# Shaping a minibinder for a mixed polar and aromatic enzyme site

A site that mixes aromatic rings with charged side chains poses a chemical problem: a binder has to cover the nonpolar surface without stripping water from polar groups and leaving them unpaired. The target here, 2-succinyl-6-hydroxy-2,4-cyclohexadiene-1-carboxylate synthase from Actinomycetes, presents such a site to a 63-residue minibinder.

Target sequence: METTATDGVRIAYETAGRGGIPLVLLHGFFGDRTTWRSAGYVDALTDFRLVLVDARGHGGSDAPHDPAAYRIERQAEDVVAVMDALGVQRAAVWGASMGGIVALHLMARHPARLLGVVAGAAHAEAVSDRASAEEEAAILRTQGVGPFVTGLERQGPLPGWMRTAMERADPHALAALTLALDERDGVLGALAATVVPSLFLAGSRDAALPAIRRSVAGTPGARLRELAGCGHFETFARADLAVPVVRPFLETWTAHR

Starting binder: FRDRRYSELSDEEIEAMDRFIEEYGEYFADVYEDILNEGPYDEEEILYLLVQEYKKLKFILRI

Predicted structure:
Amino acid sequence: METTATDGVRIAYETAGRGGIPLVLLHGFFGDRTTWRSAGYVDALTDFRLVLVDARGHGGSDAPHDPAAYRIERQAEDVVAVMDALGVQRAAVWGASMGGIVALHLMARHPARLLGVVAGAAHAEAVSDRASAEEEAAILRTQGVGPFVTGLERQGPLPGWMRTAMERADPHALAALTLALDERDGVLGALAATVVPSLFLAGSRDAALPAIRRSVAGTPGARLRELAGCGHFETFARADLAVPVVRPFLETWTAHR
Amino acid sequence: FRDRRYSELSDEEIEAMDRFIEEYGEYFADVYEDILNEGPYDEEEILYLLVQEYKKLKFILRI
Repeated sequence: METTATDGVRIAYETAGRGGIPLVLLHGFFGDRTTWRSAGYVDALTDFRLVLVDARGHGGSDAPHDPAAYRIERQAEDVVAVMDALGVQRAAVWGASMGGIVALHLMARHPARLLGVVAGAAHAEAVSDRASAEEEAAILRTQGVGPFVTGLERQGPLPGWMRTAMERADPHALAALTLALDERDGVLGALAATVVPSLFLAGSRDAALPAIRRSVAGTPGARLRELAGCGHFETFARADLAVPVVRPFLETWTAHR
Repeated sequence: FRDRRYSELSDEEIEAMDRFIEEYGEYFADVYEDILNEGPYDEEEILYLLVQEYKKLKFILRI
């Protein structure tokens, strides 16, 4: 299924599960909607109306190479466009890494569309290092994803499905996205007044954990669940660890009928 | 085994890395312990592995 964003970019998505409350699943920087299936989330969450979104630049979505196309606000608008196409007024949103950043920006910009947010391995701060972002973009354009696979595997081999998703990516779209993510504003200030419930999920060995903790502290009603022994990508890859700690949060809305 | 790649960092890059490691000290302390438990490594091998973790951390914070 596809919908068209306001700037003409086509966004691919699919539905899964047996019904229940709408749950939007947003993949990370190197993923696509299939990574949720491959990691075991779809099978573990069949009691929800799942909405699996390919972010712009990924999977079956259009992949422009202009950094201006990847402003974080546009990525949040893409999710709203998918929800509109499905007739979904409010949803829970679970985002992994980059998808978690998109979910936090949804909290700031479209709170009326949200039941709640699960921010997986993501924080609300602005982190910019333009020289590093330019270097990473150049590596993506000239060498592809291989150097990044090598870097991420320092803490152990990536699952085969994750390596495959990385190798399928459009490295020129990822280069544009890297530059756009570097330029993003943080939303920690905007979240200080939020009424949207949130759960932050973090690996205890995730390098982003200090930034995640600061985001939780600055967000009213936010809760933190740490996954012992997990790094940044294991927090997503270990659905057997993530789902049990997130499910009680999601069931808040199933209990409301 | 003395790979020239880690010796290729500029003085400016080394200084930036040192400031970053101090900011994320608990994370890097854990990384250092893991490196020692994997070992044995000499000092240059340990530095190389820390440089790789620093590069990974910068990327992770943006995505």

All structures and binding effects here are computed rather than measured, so they may be mistaken.

In the starting model, the binder engages mainly through the end of helix 3 and the terminal Ile63. Its Phe59 lies among target Phe29, Phe30 and Phe148, and its Arg62 pairs with target Glu136. From helix 2, binder Asp34 forms a salt bridge with target Arg205.

Each step applies one or two mutations to the incumbent, the best binder so far, and compares the variant with it.

## Step 1: R2I

The prediction for R2I is affinity-enhancing. In the binder's N-terminal loop, Arg2 has no stable partner, whereas Ile2 rests against target Glu135 and Ile139. A branched hydrocarbon plausibly suits the target's isoleucine and the methylene groups of its glutamate. Binder Arg62 also gains a hydrogen bond to the backbone of target Asp129 and contact with target Leu181. R2I is carried forward.

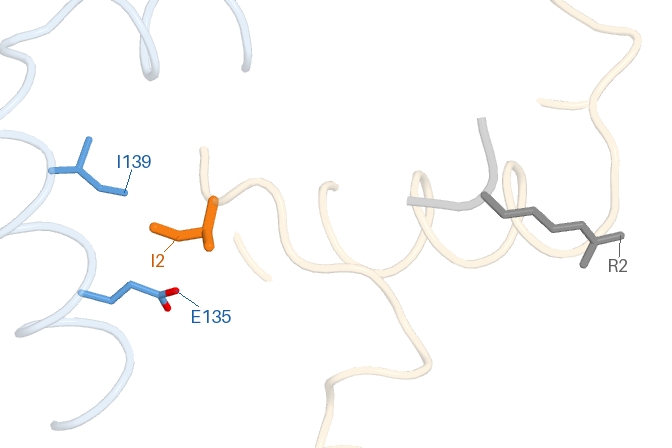
R2I beside target Glu135 and Ile139, with the old binder laid onto the new pose; in close-ups the old side chain is gray, the new one orange and target residues blue. Here and below, any dashes link polar atoms that lie close in one sampled model; a bond that most other predictions lack is treated as absent in the text.

## Step 2: D30M

With D30M in place, the binder is predicted to outbind the incumbent by a wide margin. Asp30, on binder helix 2, makes no lasting contact, but Met30 lies against target Arg205, and binder Tyr27 picks up target Asp206. Arginine has a nonpolar stem beneath its charge, and flexible methionine may help by covering it. D30M joins the incumbent.

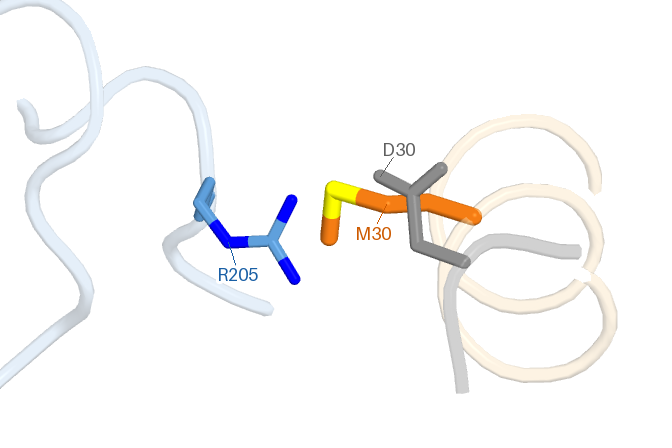
D30M with target Arg205.

## Step 3: Y24H/K56L

Once Y24H/K56L is in the sequence, affinity is expected to be lower. The binder's loop residue Tyr24 leans on target Pro210, while His24 only grazes target Ala207. On binder helix 3, Lys56 and Leu56 both make only marginal contact around target Leu152. Losing the ring against proline could matter, but the two mutations cannot be judged separately. The incumbent stays.

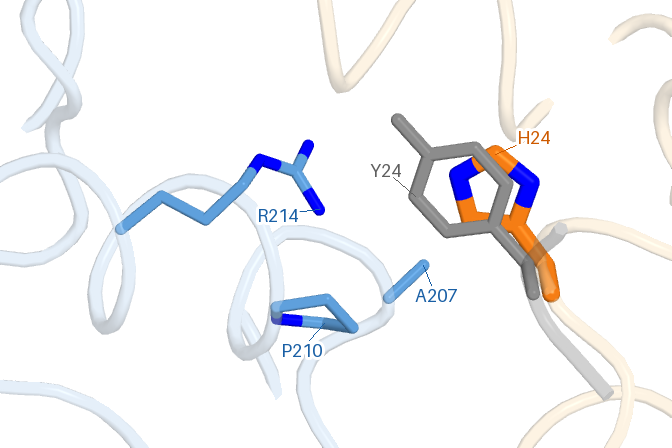
Y24H with target Ala207, Pro210 and Arg214.

## Step 4: D34F

D34F is computed to be strongly affinity-reducing. Binder Asp34 holds a salt bridge to target Arg205; Phe34 gives this up and merely brushes target Arg154. Binder Phe1 also loses contact with target Gly151. The likely cost is the broken charge pair, with almost no packing in return. Asp34 is retained.

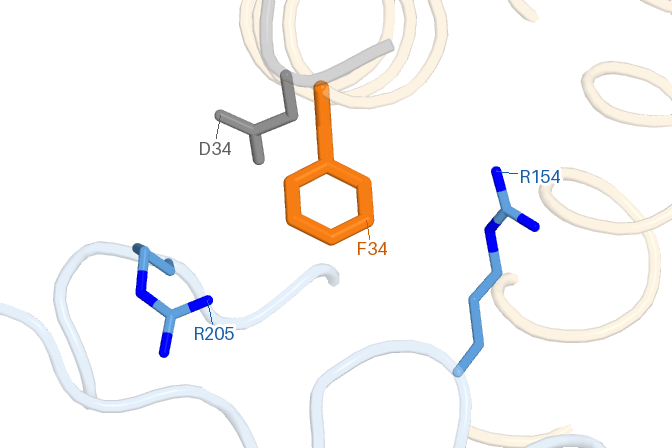
D34F with target Arg154 and Arg205.

## Step 5: Y27K/D34Y

Carrying Y27K/D34Y, the modelled binder falls far short of the incumbent. On binder helix 2, Tyr27 covers target Asp206 and Ala207, next to the bridge from binder Asp34 to target Arg205. Neither Lys27 nor Tyr34 keeps a steady hold on the target. The result agrees with a need for the acid at position 34, leaving the separate cost of Y27K unknown. Both mutations are dropped.

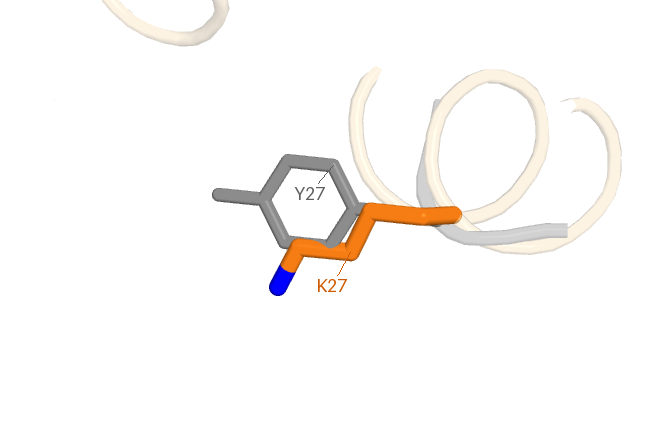
Y27K, with the old binder laid onto the new pose and no target residue close enough to draw.

## Step 6: K55Y/L57T

Once K55Y/L57T is introduced, predicted affinity rises. On binder helix 3, Lys55 forms a salt bridge with target Glu135, whereas Tyr55 hardly reaches target Glu136. Binder Thr57 sits against target Ala207, as Leu57 does.

These local contacts do not explain the gain. It may arise at the binder's N-terminus, where Phe1 adds a backbone-to-backbone hydrogen bond with target Pro147 and Ile2 reaches target Ser132. The mutations are carried forward together, and neither can claim the credit alone.

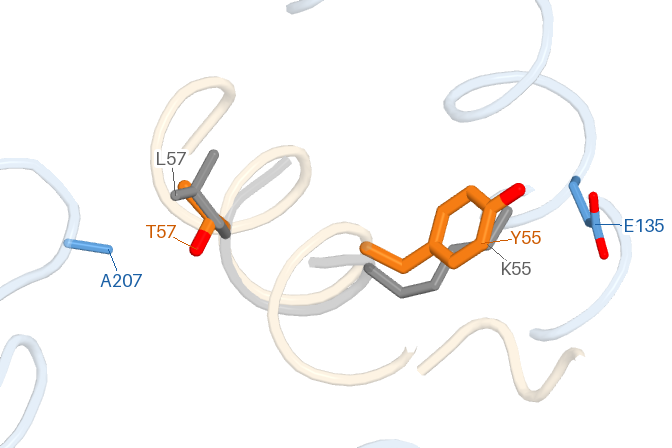
K55Y/L57T with target Glu135 and Ala207.

## Step 7: I2M

The prediction for I2M is roughly affinity-neutral. Binder Ile2 touches target Ser132, Glu135 and Glu136, and Met2 keeps the serine and Glu135. This loop position seems to accept either a branched or an unbranched nonpolar chain. The incumbent keeps Ile2.

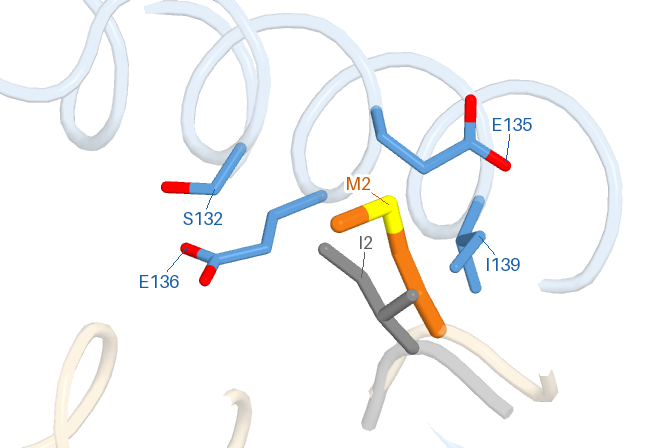
I2M with target Ser132, Glu135, Glu136 and Ile139.

## Step 8: F59N/I60H

With F59N/I60H in place, the binder is expected to underperform the incumbent. Phe59, on binder helix 3, nestles against target Phe29, Phe30, Glu136 and Phe148. Asn59 hydrogen-bonds to that glutamate but abandons the aromatic rings. Binder His60 preserves the contact that Ile60 makes with target His232. The lost aromatic packing is the likelier cause, although the pairing leaves that unproven. Neither mutation is kept.

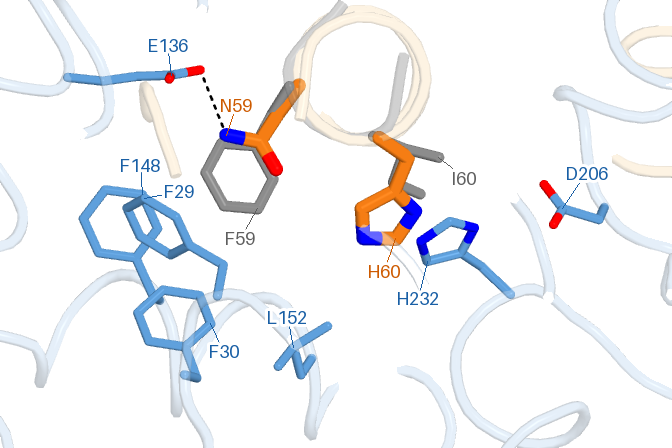
F59N/I60H with target Phe29, Phe30, Glu136, Phe148 and His232.

## Step 9: K56L/T57V

Once K56L/T57V is in the sequence, computed affinity is essentially unchanged. Binder Leu56 settles against target Gln155, which Lys56 only skims. Binder Val57 meets target Ala207 just as the similarly shaped Thr57 does, suggesting that the hydroxyl is dispensable. Elsewhere, binder Phe1 trades target Gly151 and Leu152 for Glu136, so gains and losses may cancel. The incumbent stands.

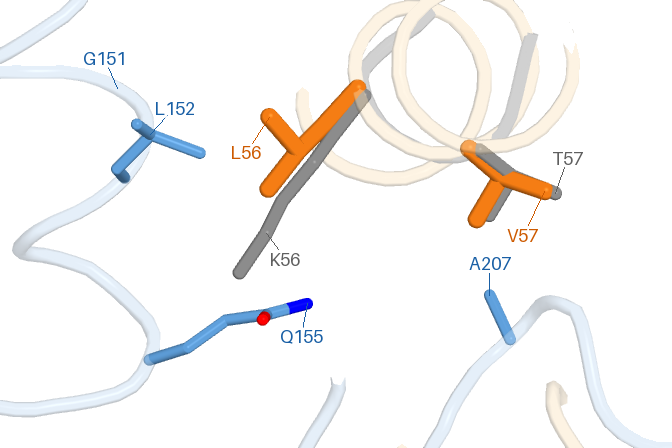
K56L/T57V with target Gly151, Leu152, Gln155 and Ala207.

## Step 10: L49Y

L49Y is modelled as about affinity-neutral. Leu49, on binder helix 3, is just within reach of target Arg154, and the larger Tyr49 makes fuller contact with it. Aromatic rings often pair well with arginine, but an added contact need not bring a net gain. Leu49 remains.

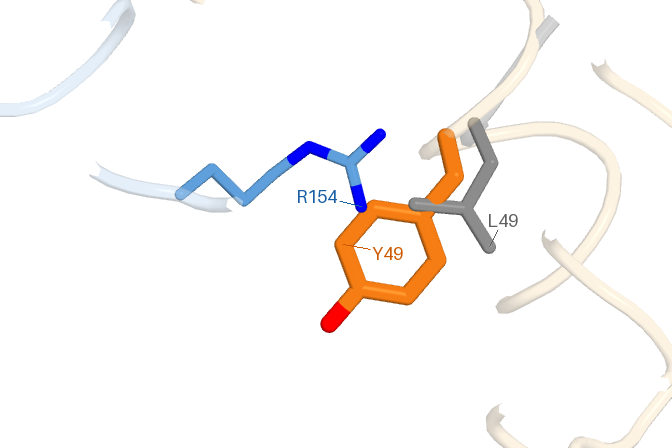
L49Y with target Arg154.

## Step 11: Y24N/L61F

With Y24N/L61F in place, the binder is predicted to outbind the incumbent. Near the end of binder helix 3, Phe61 preserves Leu61's backbone hydrogen bond to target His123 and its packing with target Val127 and Ala208, while extending to target Ala207. Binder Asn24 gives up Tyr24's contact with target Pro210 and finds no replacement.

The broader ring at position 61 plausibly fills its nonpolar patch better, though no variant isolates it. The contact with the proline is evidently not essential in this setting. Both mutations enter the incumbent.

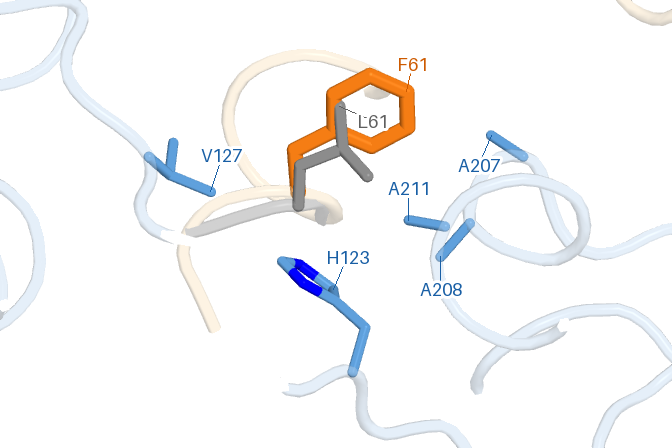
L61F with target His123, Val127, Ala207, Ala208 and Ala211.

## Step 12: Y55R

Once Y55R is introduced, affinity is expected to be much lower. Binder Tyr55 has only glancing contact with target Glu136, while Arg55 forms a salt bridge with target Glu135. However, binder Phe1 loses its backbone hydrogen bond to target Pro147, and binder Ile2 leaves target Ser132 and Glu136.

This roughly mirrors step 6. With either lysine or arginine at position 55, the bridge comes with a less engaged N-terminus, so the two interactions may compete. Tyr55 is retained.

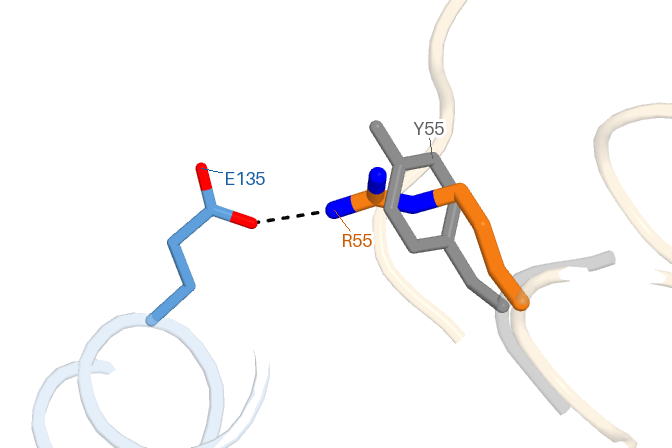
Y55R with target Glu135.

## Step 13: K58S/I63V

The prediction for K58S/I63V is affinity-reducing. On binder helix 3, Ser58 replaces Lys58's salt bridge to target Asp129 with hydrogen bonds to that aspartate and target Ser132. At the binder's C-terminus, Val63 keeps the backbone bonds to target Ser97 and Met98 and the contact with target Phe29, but no longer reaches target Phe233 as Ile63 does. Either shortening could be responsible, and both are discarded.

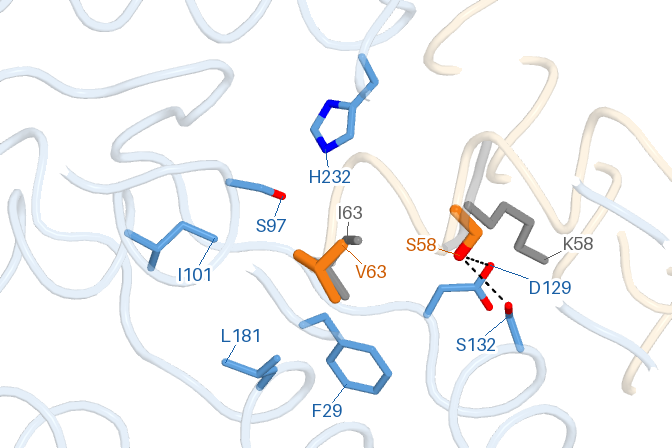
K58S/I63V with target Phe29, Ser97, Asp129 and Ser132 among the residues drawn.

## Step 14: K56M

Carrying K56M, the modelled binder underperforms the incumbent. Binder Lys56 scarcely meets target Leu152, whereas Met56 lies against both target Gly151 and Leu152. Binder Phe1 loses exactly those partners, which suggests that methionine displaces an existing contact instead of adding to the interface. Lys56 stays.

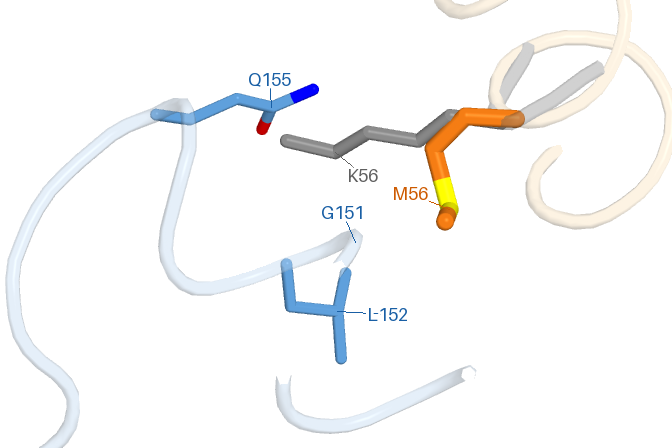
K56M with target Gly151, Leu152 and Gln155.

## Step 15: E38Q/I63W

Once E38Q/I63W is in the sequence, predicted affinity drops sharply. On binder helix 2, Gln38 loses only the faint contact of Glu38 with target Gln155. Binder Trp63 keeps the interactions of Ile63 and adds target Phe30, Glu136 and Phe148, including a hydrogen bond to the glutamate.

Those residues already serve binder Phe59, which now loses target Phe29, while binder Ile2 loses target Ser132 and Glu136. The bulky indole may crowd an occupied pocket, although a cost from E38Q cannot be excluded. The incumbent is unchanged.

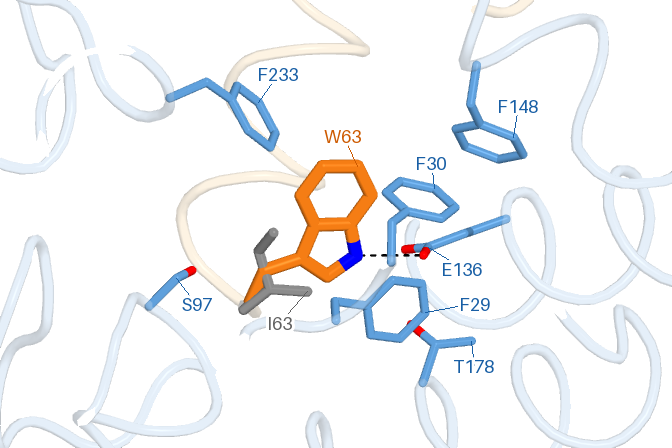
I63W with target Phe29, Phe30, Ser97, Glu136, Phe148 and Phe233.

## The best design: R2I/Y24N/D30M/K55Y/L57T/L61F

The incumbent from step 11 is the best of the series. It is predicted to bind far better than the starting binder, and its interface is modelled with confidence.

Final binder: FIDRRYSELSDEEIEAMDRFIEENGEYFAMVYEDILNEGPYDEEEILYLLVQEYYKTKFIFRI

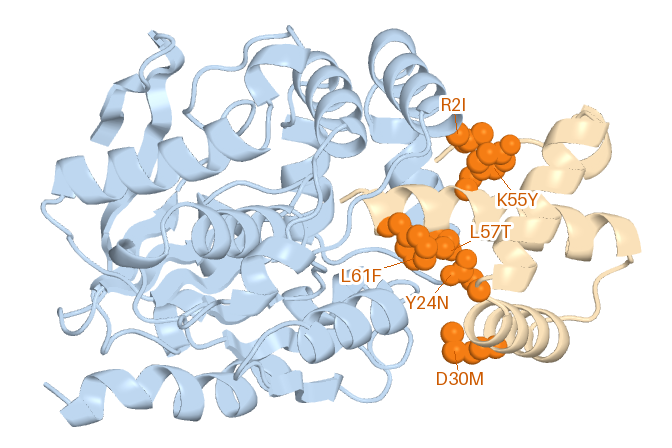
The whole final complex, with the target pale blue, the binder pale orange and side chains that differ from the start as orange spheres.

## What this target wants from a binder

The predictions favor an interface built on binder residues 58 to 63. Aromatic Phe59 occupies the target's phenylalanine cluster, Ile60 meets target His232 and Phe233, and Phe61 covers target Val127, Ala207 and Ala208. Position 63 appears best served by a medium-sized hydrophobe, its backbone bonded to target Ser97 and Met98. Positive side chains complete this core: binder Lys58 pairs with target Asp129, and binder Arg62, never varied here, with target Glu136 and Asp182.

The models also favor support from helix 2 and the N-terminus. On the helix, an acid at 34 and methionine at 30 engage target Arg205, with binder Tyr27 covering the adjoining stretch of target loop. At the terminus, isoleucine or methionine suits position 2, and binder Phe1 lies along target Pro147, Phe148, Gly151 and Leu152.

The predictions disfavor an aromatic residue at 34, arginine at 55 and methionine at 56. With less certainty, because the mutations come in pairs, they also disfavor a small polar residue at 59 and either shrinking or greatly enlarging Ile63. A new contact is best judged together with whatever it costs the rest of the interface.